Researcher: The target is a 2Fe-2S ferredoxin-type domain-containing protein from a Chloroflexota bacterium.

Target sequence: MSDMAAPSSETDRVKLRYGDEDLVSRRGQRLLDAILSAGIDHRHVCGGHGFCTSCRVEVVAGSEALSPVSSLERERLGLEAGRLRLACQTVIQGNASIRVPEVAAPRFSPFEDD

Starting minibinder: SLQYLFERWMKVFSPNSPAFMKGVKIMDYMADLPSREEEIEAAEETIRYLDKRSKDPDYRKLMILFEEFRYELNQ

Predicted structure:
Amino acid sequence: MSDMAAPSSETDRVKLRYGDEDLVSRRGQRLLDAILSAGIDHRHVCGGHGFCTSCRVEVVAGSEALSPVSSLERERLGLEAGRLRLACQTVIQGNASIRVPEVAAPRFSPFEDD
Amino acid sequence: SLQYLFERWMKVFSPNSPAFMKGVKIMDYMADLPSREEEIEAAEETIRYLDKRSKDPDYRKLMILFEEFRYELNQ
């Protein structure tokens, strides 16, 4: 009994829905890495370093199956943190559904000195 | 591309630099623009913004990188 190897790669496999696409990912995988490994050209201007918000996603379902929202994400996303996540700062822990958020809200201008 | 600009940025500035963070904010803003025309306009606005502050050598360096980016966009 004690020497039986029970775990297989199938027990770590989770389902990630990106928009209308179903992707295969694993528990503990960074969300951005799962997206890019599927061949999806998801925006990540800062290279996944957490300096920007270009890798943001909207959580459609399964927020409890994602790593807790980090302090970095709260700083970058403000009141939208939780509804939005930074894919580079999010770890997959179970089945979830995400999508690219619509760019509809006014953006804070980077050209103001104050 | 903005990804390429960021990679060059990382070679010129440390993340502790205020000029680094201003540049990141500008690139993040540009990432959501819907057209190449708007990227060119934002690059031009960026250059004007930095030129007004170009006595700071870090902002002058930043301006030069965005001048190169604007040139690439027009190719």

Modeller: All structures and binding effects discussed here are computed, not measured.

Researcher: What does W9L do in the binder's first helix?

Modeller: Predicted affinity rises, so this mutant becomes the parent sequence. Neither tryptophan nor leucine keeps a contact with the target, which suggests an indirect effect. Binder Q3 gains hydrogen bonds to target H44 and binder M27 settles against target V45, while packing with target V103 and a salt bridge to target D113 are lost.

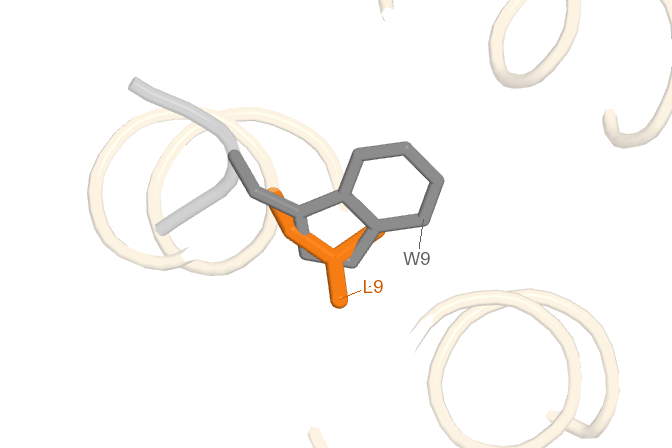
W9L, with the old side chain gray and the new orange; target residues, blue in close-ups, are too distant to appear. Dashes in these pictures mark polar contacts in a single prediction; the text goes by what most predictions agree on, which may be fewer bonds.

Researcher: What about L2W and F6D in helix 1, with D32E in helix 2?

Modeller: Predicted affinity falls sharply, and the mutant cannot be placed reliably on the target. In the parent sequence, L2 rests against target V45, F6 covers target V45, C46 and F51, and D32 pairs with target R56. Putting a charge on that hydrophobic patch is a plausible cause, but the three effects cannot be separated.

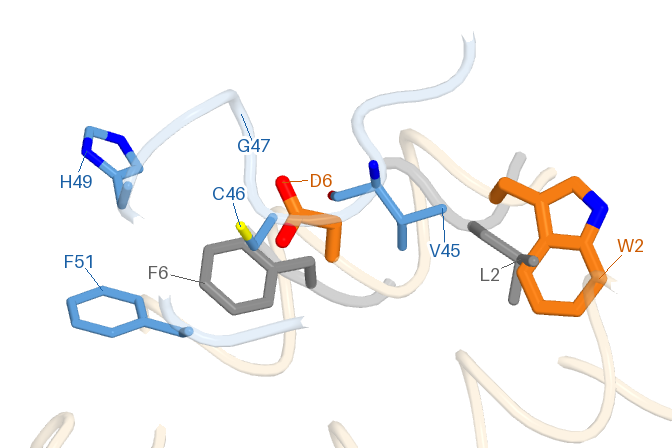
F6D and L2W near target V45, C46 and F51.

Researcher: And G23A in helix 2, R53K in helix 3 and K55D in a loop?

Modeller: Predicted affinity holds about level, and the parent sequence stays. Lysine at 53 forms a salt bridge with target D113, which arginine only grazes, without evident benefit. Positions 23 and 55 have no lasting target contact before or after.

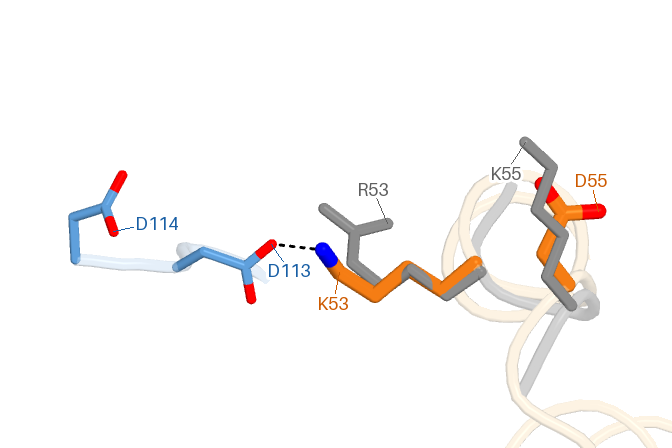
R53K and K55D, with target D113 and D114.

Researcher: How does D28S in helix 2 fare?

Modeller: It lowers predicted affinity. Binder D28 lies against target C52 and T53, and hydrogen-bonds to the T53 side chain and the backbone of T53 and S54. Serine, shorter and uncharged, hardly reaches this target loop, so the missing bonds probably explain the fall.

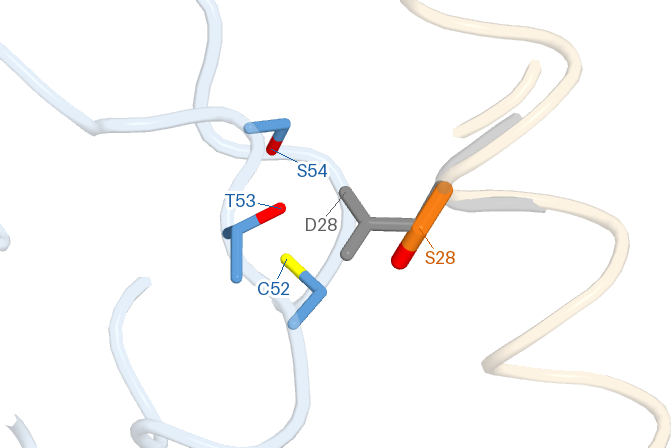
D28S beside target C52, T53 and S54.

Researcher: What happens with K25R, on the same helix?

Modeller: Predicted affinity rises, and R25 joins the parent sequence. Lysine only brushes target P110, whereas arginine packs against both P110 and F108. Its broad, flat guanidinium group may suit those rings better. Binder D32 also regains contact with target V103.

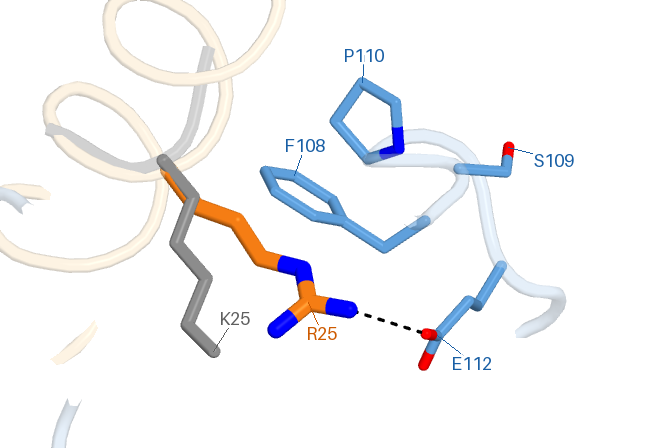
K25R beside target F108 and P110.

Researcher: Back at binder position 28, what does D28Y do?

Modeller: There is a large fall in predicted affinity, with no dependable bound arrangement. Tyrosine is probably too bulky for the site at target C52, T53 and S54, and unable to reproduce the carboxylate's hydrogen bonds.

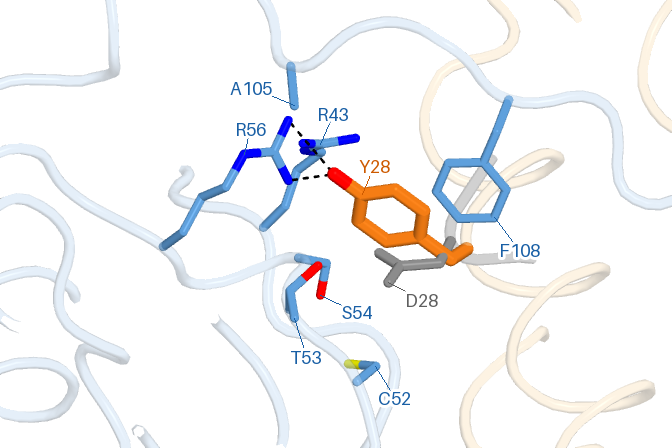
D28Y with target C52, T53, S54 and their neighbours.

Researcher: Suppose the loop change P15E comes with R25E and I26T in helix 2?

Modeller: Predicted affinity falls steeply. Binder residue 15 still meets target F51, and residue 26 still meets target P110 and F111, but E25 loses target F108 and binder D32 loses target V103. Extra negative charge near the target's acidic tail could hurt, as could a polar threonine against its rings.

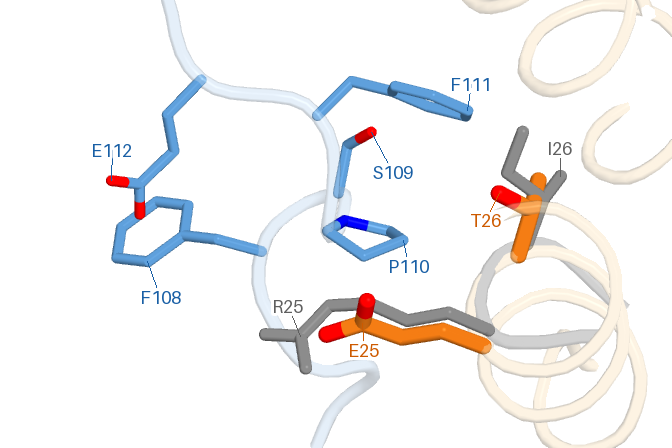
R25E and I26T near target F108, P110 and F111.

Researcher: How about P15R and D32F, plus Y49F in helix 3?

Modeller: This mutant's predicted affinity is far lower. R15 keeps the contact with target F51. F32 lies against target R43, S54, R56 and A105, but cannot form aspartate's salt bridge to R56. F49 keeps target F111 and adds E112, while losing tyrosine's hydrogen bond to target D114. Binder R25 also slips off target P110. The added packing seems a poor trade for the polar bonds.

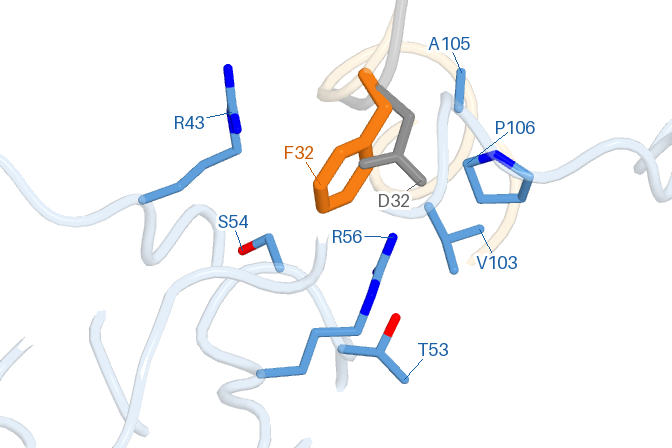
D32F among target R43, S54, R56 and A105.

Researcher: What does M10R do in helix 1?

Modeller: Predicted affinity is essentially unchanged, so the parent sequence keeps M10. Methionine skims target F51, while arginine hydrogen-bonds to target H49. That bond may only repay the cost of taking polar groups out of water.

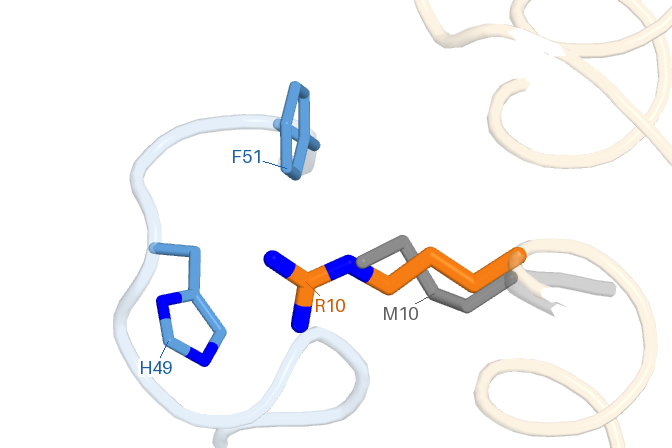
M10R near target H49 and F51.

Researcher: And T46S in helix 3?

Modeller: It leaves predicted affinity about where it is, and this mutant is set aside. Both side chains sit against target F111, so threonine's methyl group appears dispensable. Binder R25 gains a salt bridge to target D114, with no clear payoff.

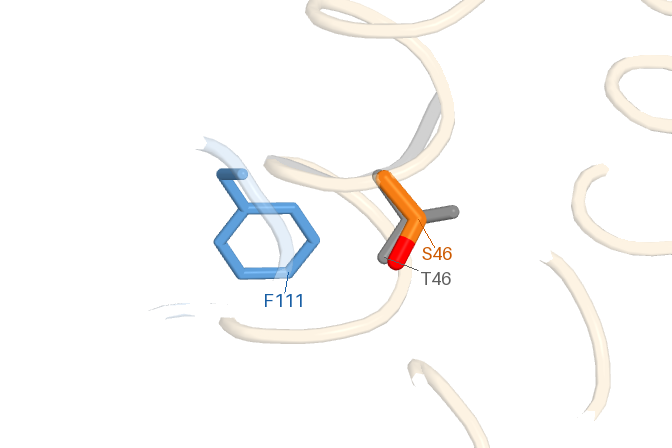
T46S beside target F111.

Researcher: What comes of L2I, near the start of helix 1?

Modeller: Predicted affinity falls a long way. Isoleucine contacts target V45 just as leucine does, although binder R25 loses its packing with target P110. Branching closer to the backbone might shift how the binder sits, but the contacts do not explain so large an effect.

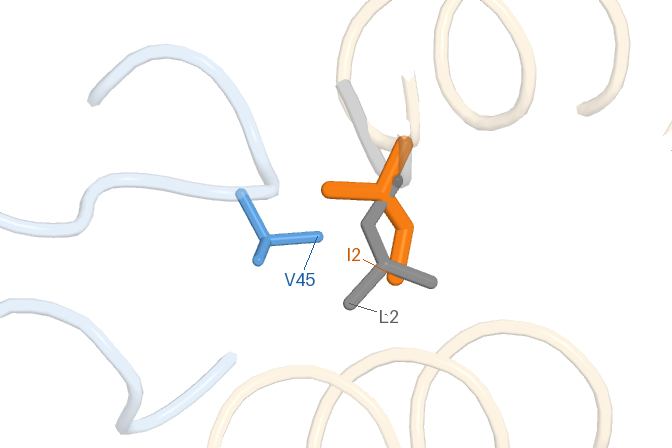
L2I beside target V45.

Researcher: What if F6Y is combined with K22R and R25Y in helix 2?

Modeller: Predicted affinity drops sharply. Y6 keeps phenylalanine's packing and adds hydrogen bonds to target H49 and the C46 backbone. R22 retains the bond to the target's P110 backbone and adds a salt bridge to D113. Y25, however, loses target F108 and scarcely reaches P110. That loss may outweigh the new bonds, or the hydroxyl on Y6 may be costly to bury.

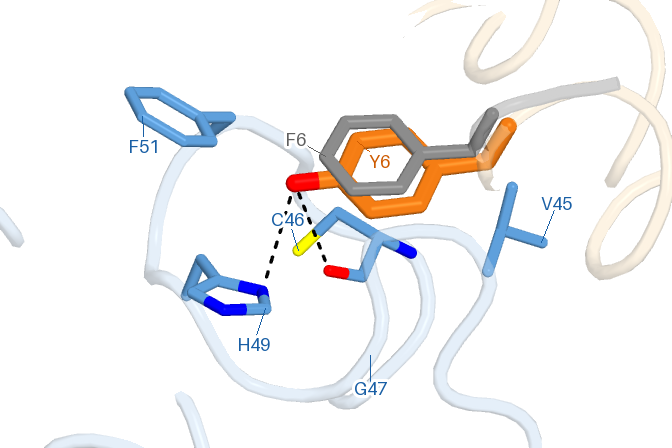
F6Y among target V45, C46, H49 and F51.

Researcher: How does V24E in helix 2 turn out?

Modeller: The fall in predicted affinity is large, and no trustworthy complex emerges. Valine nestles against target F51 and C52. Glutamate would probably have to bury its charge on that nonpolar surface.

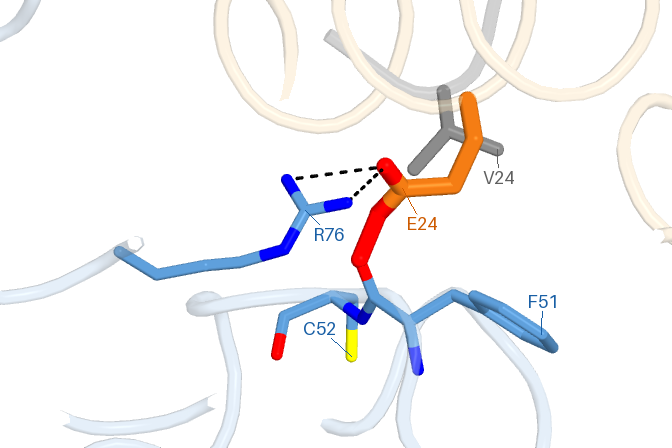
V24E near target F51, C52 and R76.

Researcher: And K22L, V24L and R25N together?

Modeller: Again predicted affinity falls heavily, and the binder's placement is uncertain. In the parent sequence, K22 bonds to the target's P110 backbone, V24 meets target F51 and C52, and R25 covers target F108 and P110. Leucine's side chain cannot donate that bond at 22 and may crowd position 24, but no single change can be blamed.

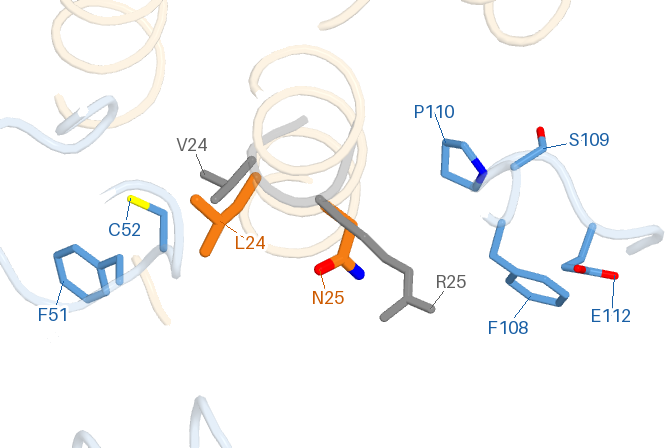
V24L and R25N with target F51, C52, F108 and P110.

Researcher: What about F6A with the helix 2 changes M27H and D28E?

Modeller: Predicted affinity ends up far lower, without a reliable binding geometry to inspect. Alanine removes the ring that covers target V45, C46 and F51, and histidine replaces a methionine in light contact with V45. Glutamate keeps the charge but may overshoot the bonds to target T53 and S54. Any of these could contribute.

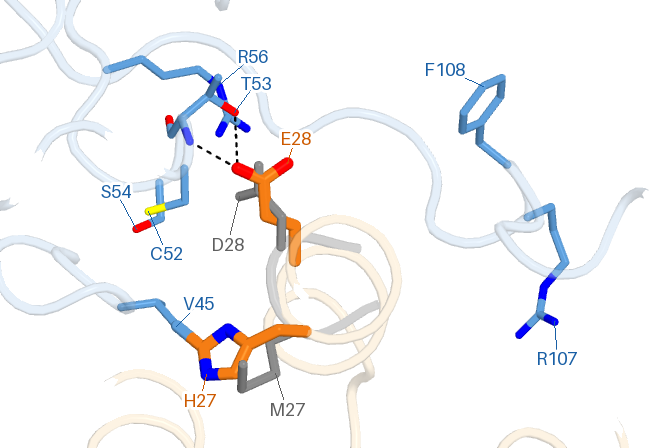
D28E and M27H near target V45, C52, T53 and S54.

Researcher: What does L2F do?

Modeller: It brings a steep fall in predicted affinity. As with isoleucine, contact with target V45 survives while binder R25 comes away from target P110. The position seems to need leucine's shape as well as its hydrophobicity, though the contacts leave the reason open.

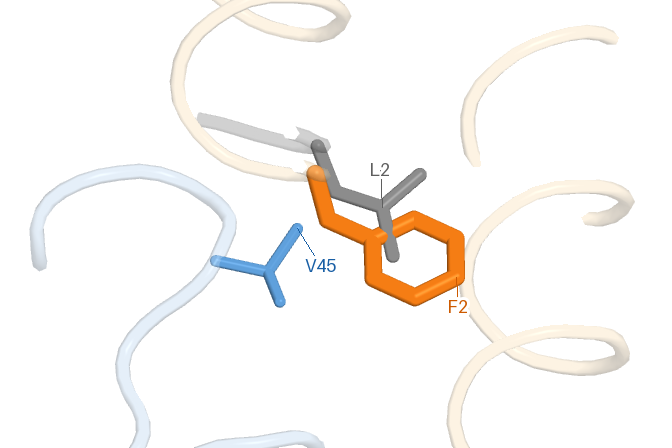
L2F beside target V45.

Researcher: How does M10R fare alongside F13I in a loop and E45R in helix 3?

Modeller: Predicted affinity rises, and all three enter the parent sequence. R10 both packs against and hydrogen-bonds to target H49. Binder residue 13 has no stable target contact either way, and residue 45 stays against target F111. Binder M21 replaces P15 against target F51, while binder R25 loses target P110. Since M10R alone is neutral, the other changes or the combination likely matter. A positive charge at 45 may suit the target's acidic E112 to D114 tail.

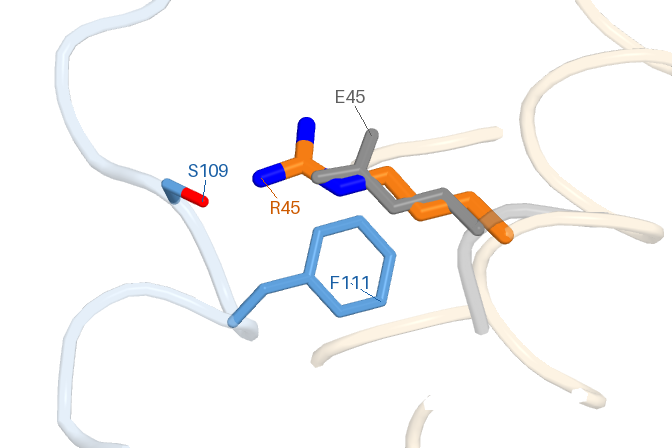
E45R near target S109 and F111.

Researcher: And E38A, E39K and T46S, all in helix 3?

Modeller: With these, predicted affinity rises, making this mutant the parent sequence. Positions 38 and 39 have no persistent target contact, and residue 46 only grazes target F111 before and after, so the contacts offer no explanation. T46S alone is neutral in an earlier background. Removing two glutamates might ease repulsion from the target's tail or stabilize the helix.

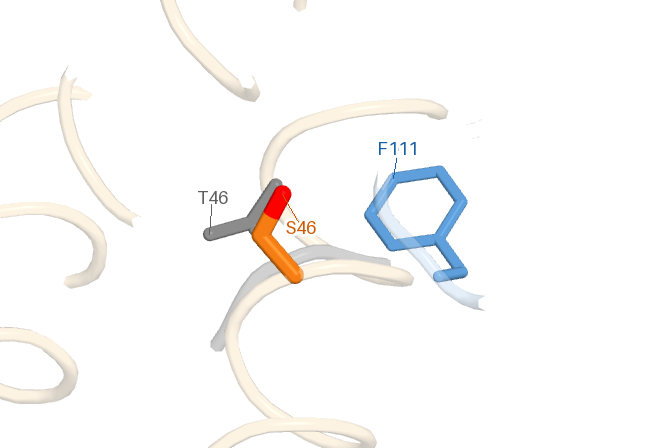
T46S with target F111.

Researcher: What happens with M21L and I26V in helix 2, plus R45I?

Modeller: Predicted affinity falls greatly, so the parent sequence stands. L21 loses target F51, I45 loses target F111, and V26 trades target P110 for F108 while keeping F111. Binder S46 now packs against F111, but binder Y29 leaves it, and binder D28 and D32 both lose salt bridges to target R107. The damage looks widespread and cannot be assigned to one change.

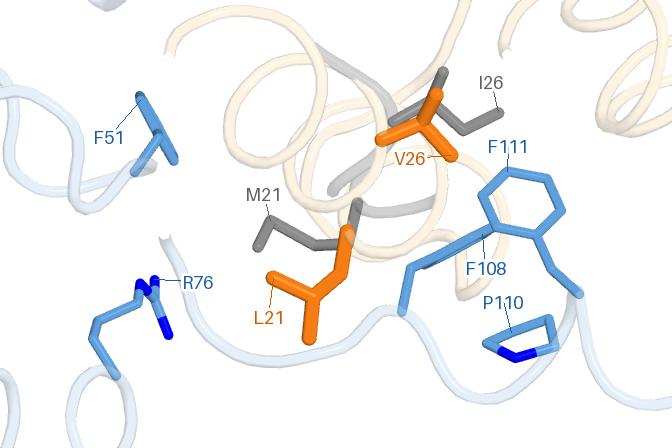
I26V and M21L near target F51, F108, P110 and F111.

Researcher: Which design is best overall?

Modeller: The one carrying W9L, M10R, F13I, K25R, E38A, E39K, E45R and T46S. Its predicted affinity is far above the starting design's, and its interface is modelled with confidence.

Its sequence: SLQYLFERLRKVISPNSPAFMKGVRIMDYMADLPSREAKIEAAERSIRYLDKRSKDPDYRKLMILFEEFRYELNQ

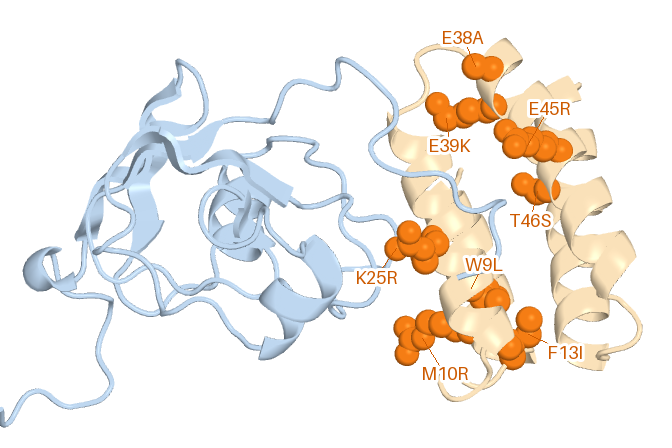
The whole complex, with the target pale blue, the binder pale orange and side chains that differ from the start as orange spheres.

Researcher: What does this target want from a binder?

Modeller: The predictions favor an acidic centre with hydrophobic packing around it. Binder D28 bonds to target T53 and S54, and both serine and tyrosine do worse there. Binder D32 pairs with target R43, R56 and R107, though its replacements appear only alongside other changes.

Against target V45, C46, F51 and C52, they favor leucine at binder position 2, phenylalanine at 6 and valine at 24. Isoleucine or phenylalanine at 2 and glutamate at 24 are each enough to cut predicted affinity sharply; the case for F6 rests on combined changes.

Along the target's tail, they favor arginine at binder position 25 against target F108. In the best design, binder K22 bonds to the target's P110 backbone, while binder I26, Y29, R45 and Y49 surround target F111. Less negative charge on helix 3 may also help.

The predictions argue against placing acids on the nonpolar patches or giving up the central aspartates, and an extra hydrogen bond or salt bridge does not by itself ensure higher predicted affinity.